# A helical minibinder for ribosomal protein uS17

A phenylalanine stood out from a strand of the target, offering an aromatic ring on a surface rich in charged side chains. That target was uS17, a protein of the bacterial small ribosomal subunit, and facing it was a 73-residue minibinder.

The target sequence: MAEEKQEIDPSHGPVEPSQGGQTGSGDSPRHHQEKVGIVTSAKMQKTIVVEVFRRVQHPVYKRIVTKRSKFMVHDEHKKAHEGDMVRIVESRPLSKNKRWTLKEVLREATTGV

The starting binder: GPPPEALADAVMRGIVRANDEGDMDVIIRIVRAYPASMLRYSFRRMRRRLVAAGLMDPAEALEEEEAIEEANQ

A model of the two together, with the target as the first chain:
Amino acid sequence: MAEEKQEIDPSHGPVEPSQGGQTGSGDSPRHHQEKVGIVTSAKMQKTIVVEVFRRVQHPVYKRIVTKRSKFMVHDEHKKAHEGDMVRIVESRPLSKNKRWTLKEVLREATTGV
Amino acid sequence: GPPPEALADAVMRGIVRANDEGDMDVIIRIVRAYPASMLRYSFRRMRRRLVAAGLMDPAEALEEEEAIEEANQ
């Protein structure tokens, strides 16, 4: 069953590690940490939950693996719905766990999640 | 053409790589290149693969759900 490699190998460049086009200081606040994911919940008031897949180093085996993360994202005008693919940007903490804001809906779901 | 499973895997590898590198132009291009249904299938397939491969277990999924619950307080 555990057959799949977590290697990233699209028609895109392979090993380029990094965040070359973004701000260099890794901790630059507020305007260049963006992610794309899919909305898994839009049931909360002005808040959506977005699923993002990230690469992380496995702490024991030191290999890069894919991890699924969920982010609480502010959606002031309720533009996003479950199943939409969205672009989110890091912002000031809006609440204890809400540090992201909806920047753009990239693709609307045709049938919902 | 490649089988749907292989295409979905390649799509997700591209999305994850571009997302990790912060290359929004590439990830937007991928998102626009495929039907919405194919993108949803690809995400669903990735989730299933991680769980089946032991790379995302129930405890990790529970952590994500607990974060949502905490935000509701």

At the start, binder residues M12, V16, F43, M46 and L50 surrounded that ring, target F53. Helix 2 of the binder lay across target V36, M85 and L106, and binder R47 paired with target E51.

All structures and outcomes here were computed, not measured, with each effect judged by comparing predicted interfaces. Each design was made from, and compared with, the best one so far, which we'll call the parent.

## G22N

Let's begin with G22N, which left predicted binding unchanged. The glycine, in the loop after helix 1, had no lasting contact with the target. Asparagine formed a hydrogen bond to the backbone of target E34, perhaps only replacing one with water. The parent stayed.

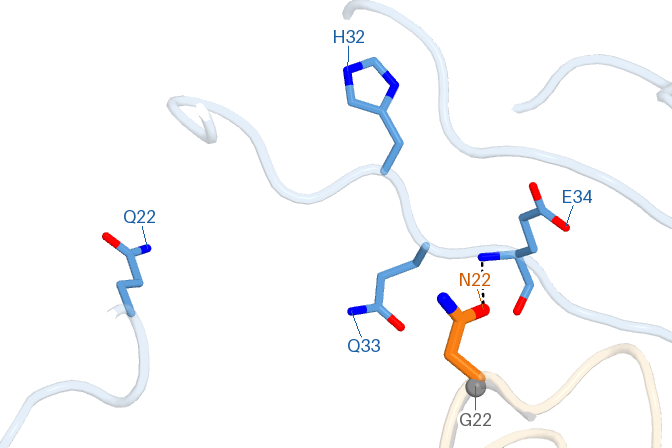
G22N near target H32, Q33 and E34, with the old side chain in gray, the new one in orange and target residues in blue. The close-ups each come from a single predicted structure, whose polar contacts are dashed; a bond that most other predictions lack is treated as absent in the text.

## E21F

E21F, in helix 1, made no real difference to predicted affinity. Neither glutamate nor phenylalanine engaged the target consistently, so the ring had no steady partner. Elsewhere, binder E60 came to rest against target R68. The edit was not kept.

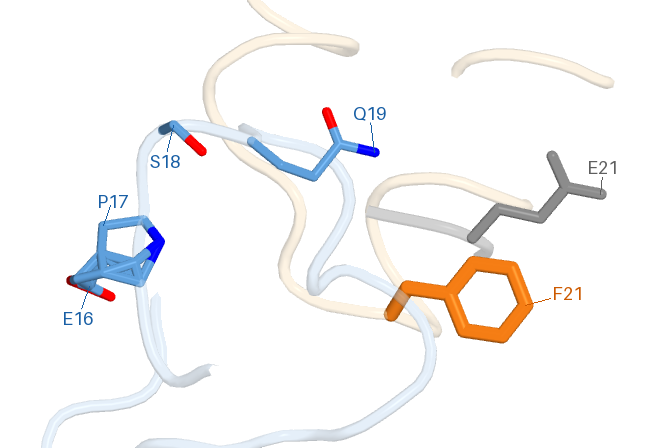
E21F with target E16, P17, S18 and Q19.

## V16Y and R17W

With V16Y and R17W in helix 1, predicted binding was greatly reduced. Tyrosine met target F53, R54 and R55, as valine had, while tryptophan lay against R55 and removed a pairing of like charges. Two bulky rings may have crowded this stretch, but the contacts did not explain the loss or single out either edit.

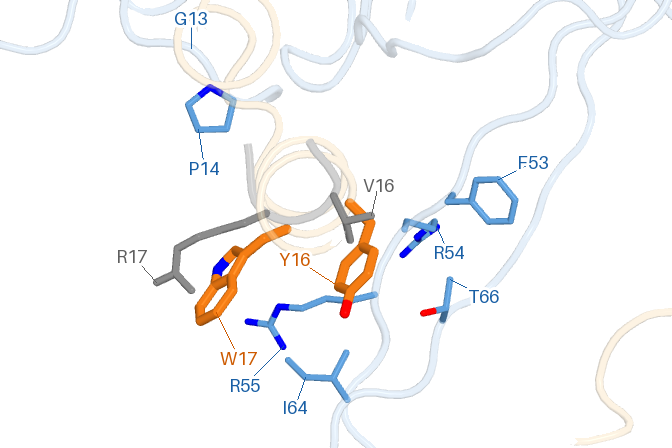
V16Y and R17W beside target F53, R54 and R55.

## P4R and R17I

Predicted affinity held level with P4R and R17I, both in helix 1. Position 4 stayed clear of the target, and isoleucine only grazed target R55, where arginine had brought a positive charge close. Removing that apparent repulsion gave no net benefit in this pair, and the parent remained.

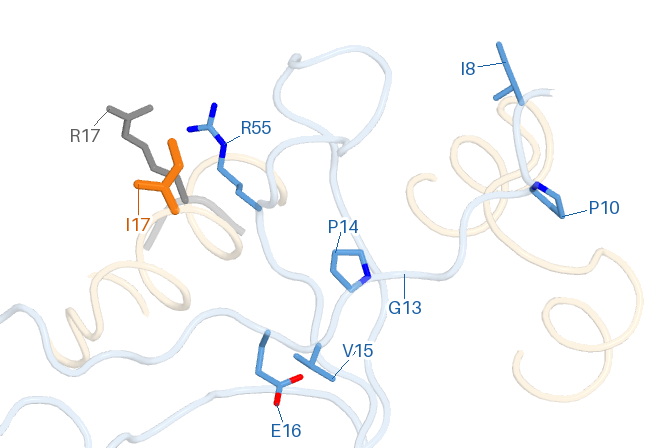
R17I with target P14, V15, E16 and R55.

## G14A and R49N

G14A in helix 1 and R49N in helix 3 left predicted binding about where it was. Neither position held on to the target before or after, which fitted the lack of effect. Neither edit went forward.

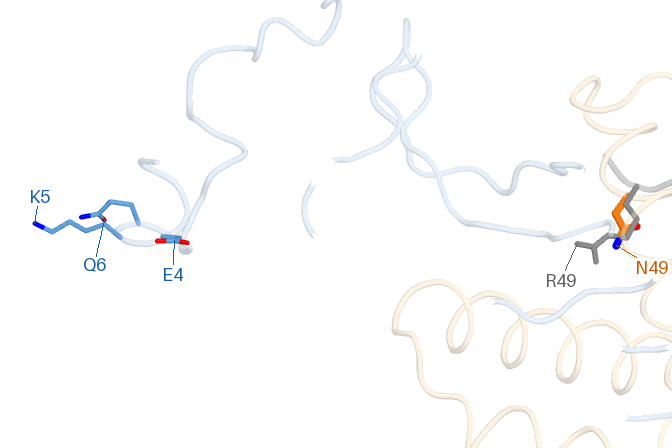
R49N with target E4, K5 and Q6.

## A6V and E64A

With A6V and E64A, predicted binding was improved. Position 6, in helix 1, lay outside the interface in both forms. In helix 4, glutamate had just brushed target R68 and K70, and alanine lightly met T40 and R68. A small, helix-friendly side chain may have let helix 4 settle better, though the effects of the two edits were not separated. This design became the parent.

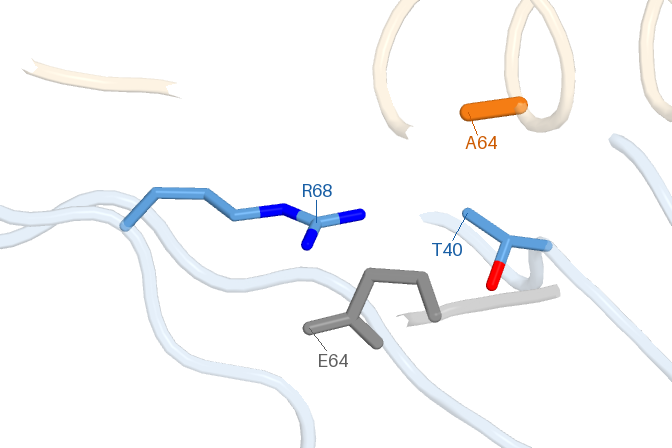
E64A near target T40 and R68, with the old binder laid onto the new pose.

## E60I

E60I, in helix 4, was predicted to diminish binding sharply. The parent's glutamate formed a salt bridge with target R68, whereas isoleucine only skimmed target H58. The binder shifted, its M56 leaving target R68 and its I68 leaving target I38 and G83. The charge pair had probably helped hold this end in place, and the glutamate stayed.

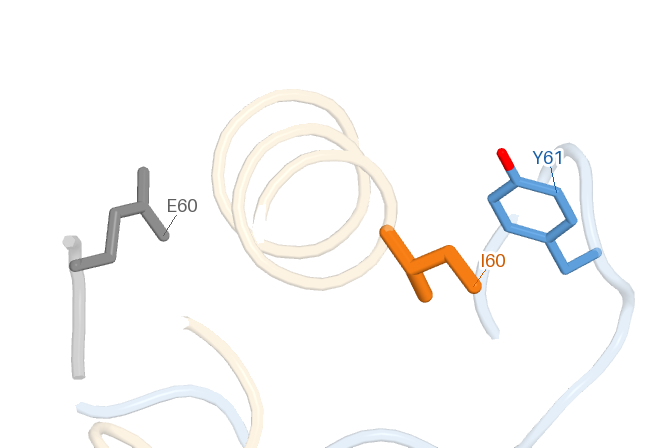
E60I with target Y61, the old binder superimposed on the new pose.

## A36G

Predicted affinity was higher with A36G, in helix 3. Alanine had made glancing contact with target R107, E108 and A109, and glycine retained only the light touch on R107. Meanwhile, binder R32 gained a backbone hydrogen bond to target R107. Losing a methyl group may have let the neighbouring backbone approach more closely. The edit joined A6V and E64A in the parent.

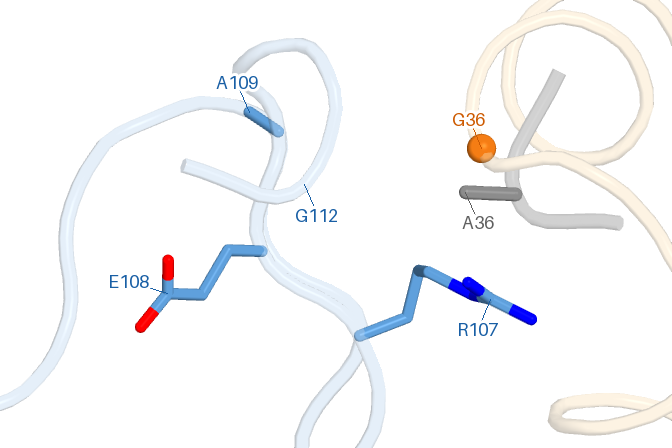
A36G beside target R107, E108, A109 and G112.

## A64H

A64H gave a much lower predicted affinity. Histidine rested on target T40 from helix 4, as alanine did in this parent, but binder R32 lost its backbone hydrogen bond to target R107. One reading is that the larger side chain nudged the binder enough to disturb a distant contact. Alanine was retained.

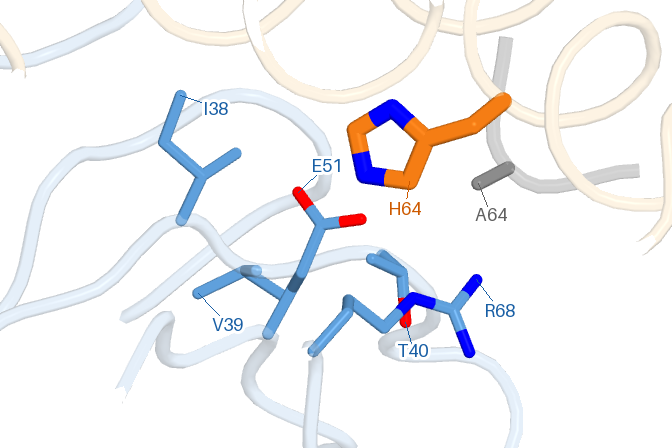
A64H among target I38, T40, E51 and R68.

## D20E

D20E, in helix 1, had no appreciable effect on predicted binding. Both acids hydrogen-bonded to the backbone of target R55, but the longer glutamate gave up the packing and salt bridge with that residue. Binder E60 gained a salt bridge with target K70, possibly offsetting the loss. The parent kept its aspartate.

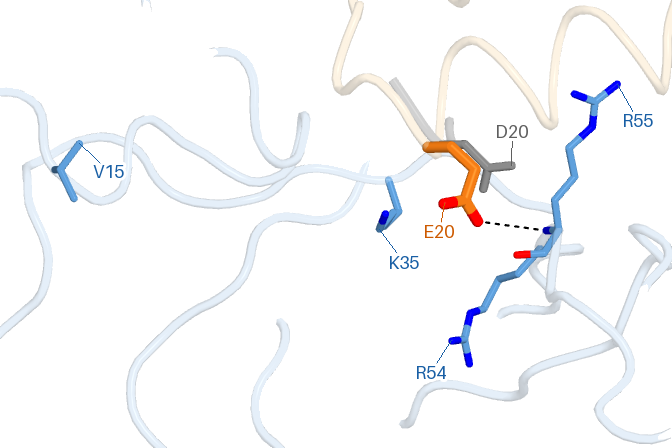
D20E with target K35, R54 and R55.

## F43L and A64E

Together, F43L and A64E strongly reduced predicted binding. From helix 3, phenylalanine had spanned target G37, I38, F53 and M85, while leucine reached only I38 and F53. The restored glutamate at 64 still met target T40 and formed salt bridges with R68 and K70, but sat near the negative E51.

Binder E21 and E60 also gained salt bridges, with target R55 and K70 respectively. The added charge pairs evidently could not make up for thinner packing, an awkwardly placed acid, or both. The pair was dropped.

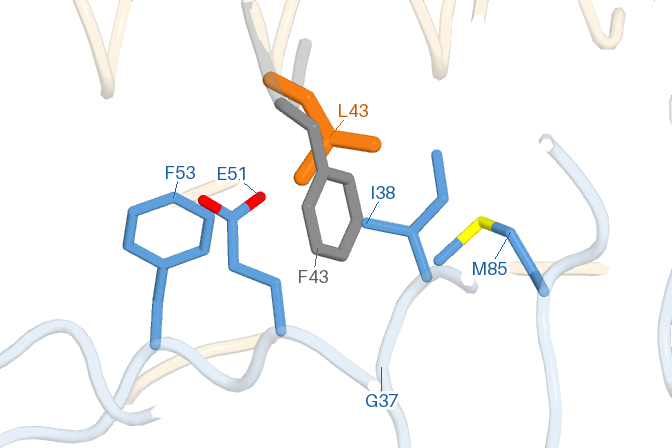
F43L against target G37, I38, F53 and M85.

## N19S and Y34K

Predicted affinity was far lower with N19S and Y34K. In the parent, N19 of helix 1 lay against target K35 and made hydrogen bonds involving the backbone with K35 and V36. Loop residue Y34 bonded through its backbone to target R107. The edited binder could not be placed reliably, so its contacts were unknown. Serine may have been too short to reach V36, or lysine unwelcome near R107. Neither was kept.

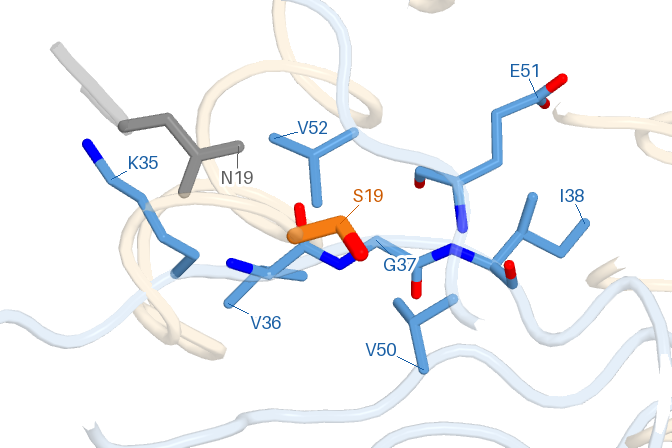
N19S near target K35, V36 and G37, with the variant laid onto the parent's pose.

## M12F and V31E

M12F and V31E were predicted to diminish binding severely. Methionine in helix 1 had touched target F53, and valine in helix 2 had nestled against M85 and L106, its backbone bonded to R107. No dependable arrangement emerged for the new complex. A charge in that greasy patch was a plausible cause, though crowding at F53 could have contributed. The parent stood.

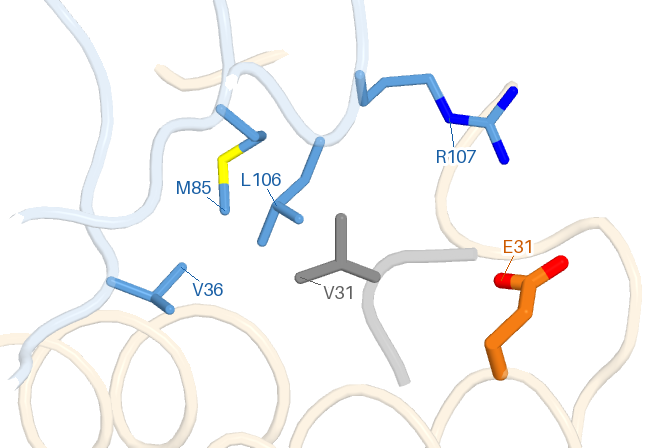
V31E with target V36, M85, L106 and R107, the variant overlaid on the parent's pose.

## I27A and M46E

With I27A and M46E, predicted binding was unchanged. Alanine in helix 2 still reached target V36. Glutamate in helix 3 kept methionine's contacts with target F53 and T66 and added a hydrogen bond to T66. Elsewhere, binder M24 met target K35, and binder E60 leaned on target R68 and paired with K70. Both positions seemed tolerant, unless opposing effects cancelled, and this design was not carried forward.

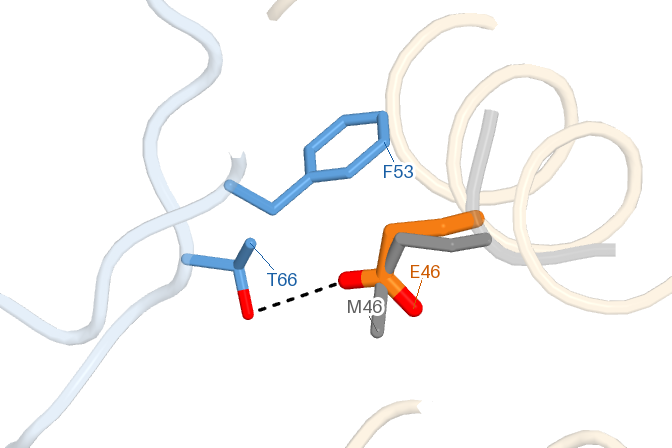
M46E beside target F53 and T66.

## R47M

R47M, in helix 3, lowered predicted affinity. Arginine had lain along target E51 and formed a salt bridge with it, whereas methionine turned to F53. Binder F43 lost target G37, and binder I68 lost target G83. Binder A67 gained target T40, but binder E70 came near the like-charged target E82. The extra hydrophobic contact appeared a poor trade for the charge pair, and arginine stayed.

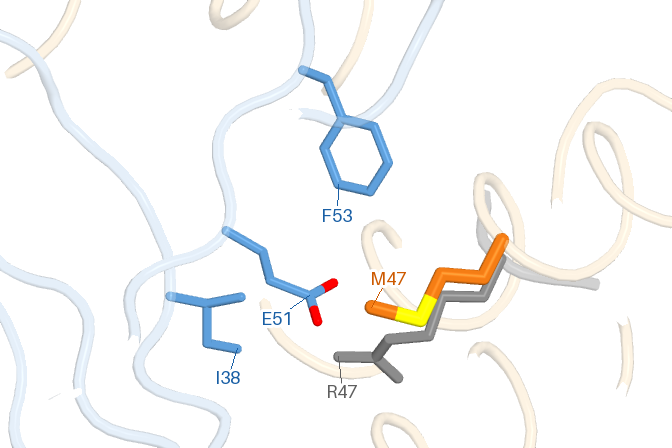
R47M with target I38, E51 and F53.

## V31I

Predicted binding was greatly reduced by V31I, in helix 2. Isoleucine preserved valine's packing against target M85 and L106 and its backbone hydrogen bond to R107, while binder A64 lost touch with target T40. Those contacts hardly explained so large a change, although a snug site might have had no room for another carbon. The parent kept valine.

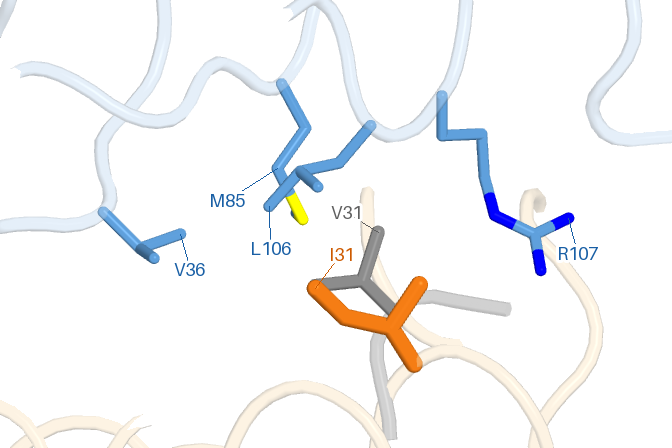
V31I among target V36, M85, L106 and R107.

## V16I and I27A

V16I and I27A were predicted to boost binding. Isoleucine in helix 1 covered target F53, R54 and R55, as valine had, and alanine in helix 2 maintained the contact with V36. Binder M24 moved from target R87 to K35, and binder E60 gained a salt bridge with target K70.

A little more bulk on one helix and less on the next may have improved the seating. I27A had been neutral alongside M46E, but neither of the present edits was tested alone, so the credit belonged to the pair. Both entered the parent.

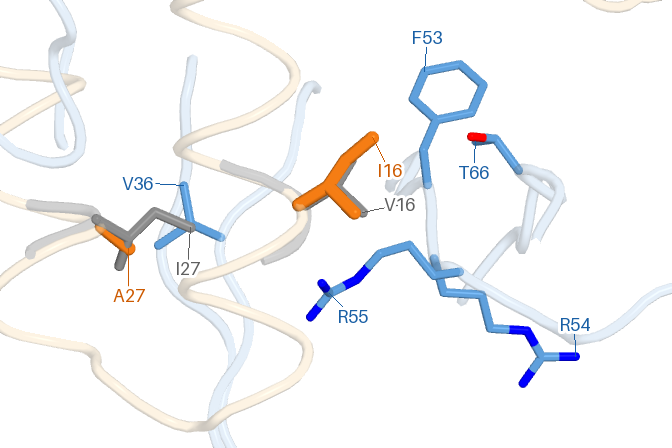
V16I and I27A with target V36, F53, R54 and R55, the old binder laid onto the new pose.

## D23E and L39T

With D23E and L39T, predicted affinity was much lower. Loop residue D23 had no regular partner on the target, while L39 in helix 3 sat against target M85. The edited binder's position was too uncertain to read contacts from. Shortening leucine to a polar threonine seemed the likelier cause, though it was not isolated. Both edits were left behind.

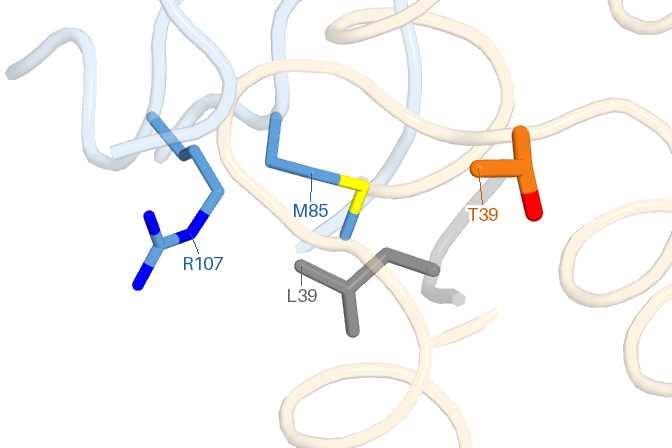
L39T near target M85 and R107, with the variant superimposed on the parent's pose.

## The design and its target

The best design overall carried A6V, V16I, I27A, A36G and E64A. Its predicted binding was greatly improved over the start, and its interface was modelled with confidence.

Its sequence: GPPPEVLADAVMRGIIRANDEGDMDVAIRIVRAYPGSMLRYSFRRMRRRLVAAGLMDPAEALEAEEAIEEANQ

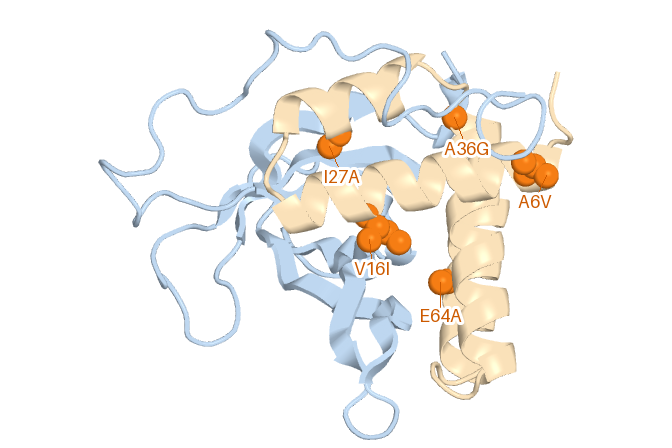
The whole final complex, with the target in pale blue, the binder in pale orange and side chains that differ from the start as orange spheres.

So what did this target want? The predictions favored a hydrophobic centre, with binder M12, I16, F43, M46 and L50 around target F53, and binder V31 and L39 against target M85. Position 31 preferred valine even to isoleucine. Paired edits suggested a branched aliphatic residue at 16, an aromatic ring at 43 and leucine at 39, while position 46 appeared more forgiving.

Around that centre, the predictions favored specific polar partners: arginine at binder position 47 for target E51, and glutamate at 60 for target R68 and K70. The best design also kept hydrogen bonds from binder N19 to target K35 and V36, and from the binder backbone at 31, 32 and 34 to target R107. Small side chains suited position 36, alanine beat histidine at 64, and alanine sufficed at 27.

The predictions argued against trading the salt bridges at 47 and 60 for hydrophobic side chains, or adding bulk at 31 or 64. Less certainly, because the edits came in pairs, they also disfavored large rings at 16 and 17 together, a charge at 31, and shorter side chains at 19, 39 and 43.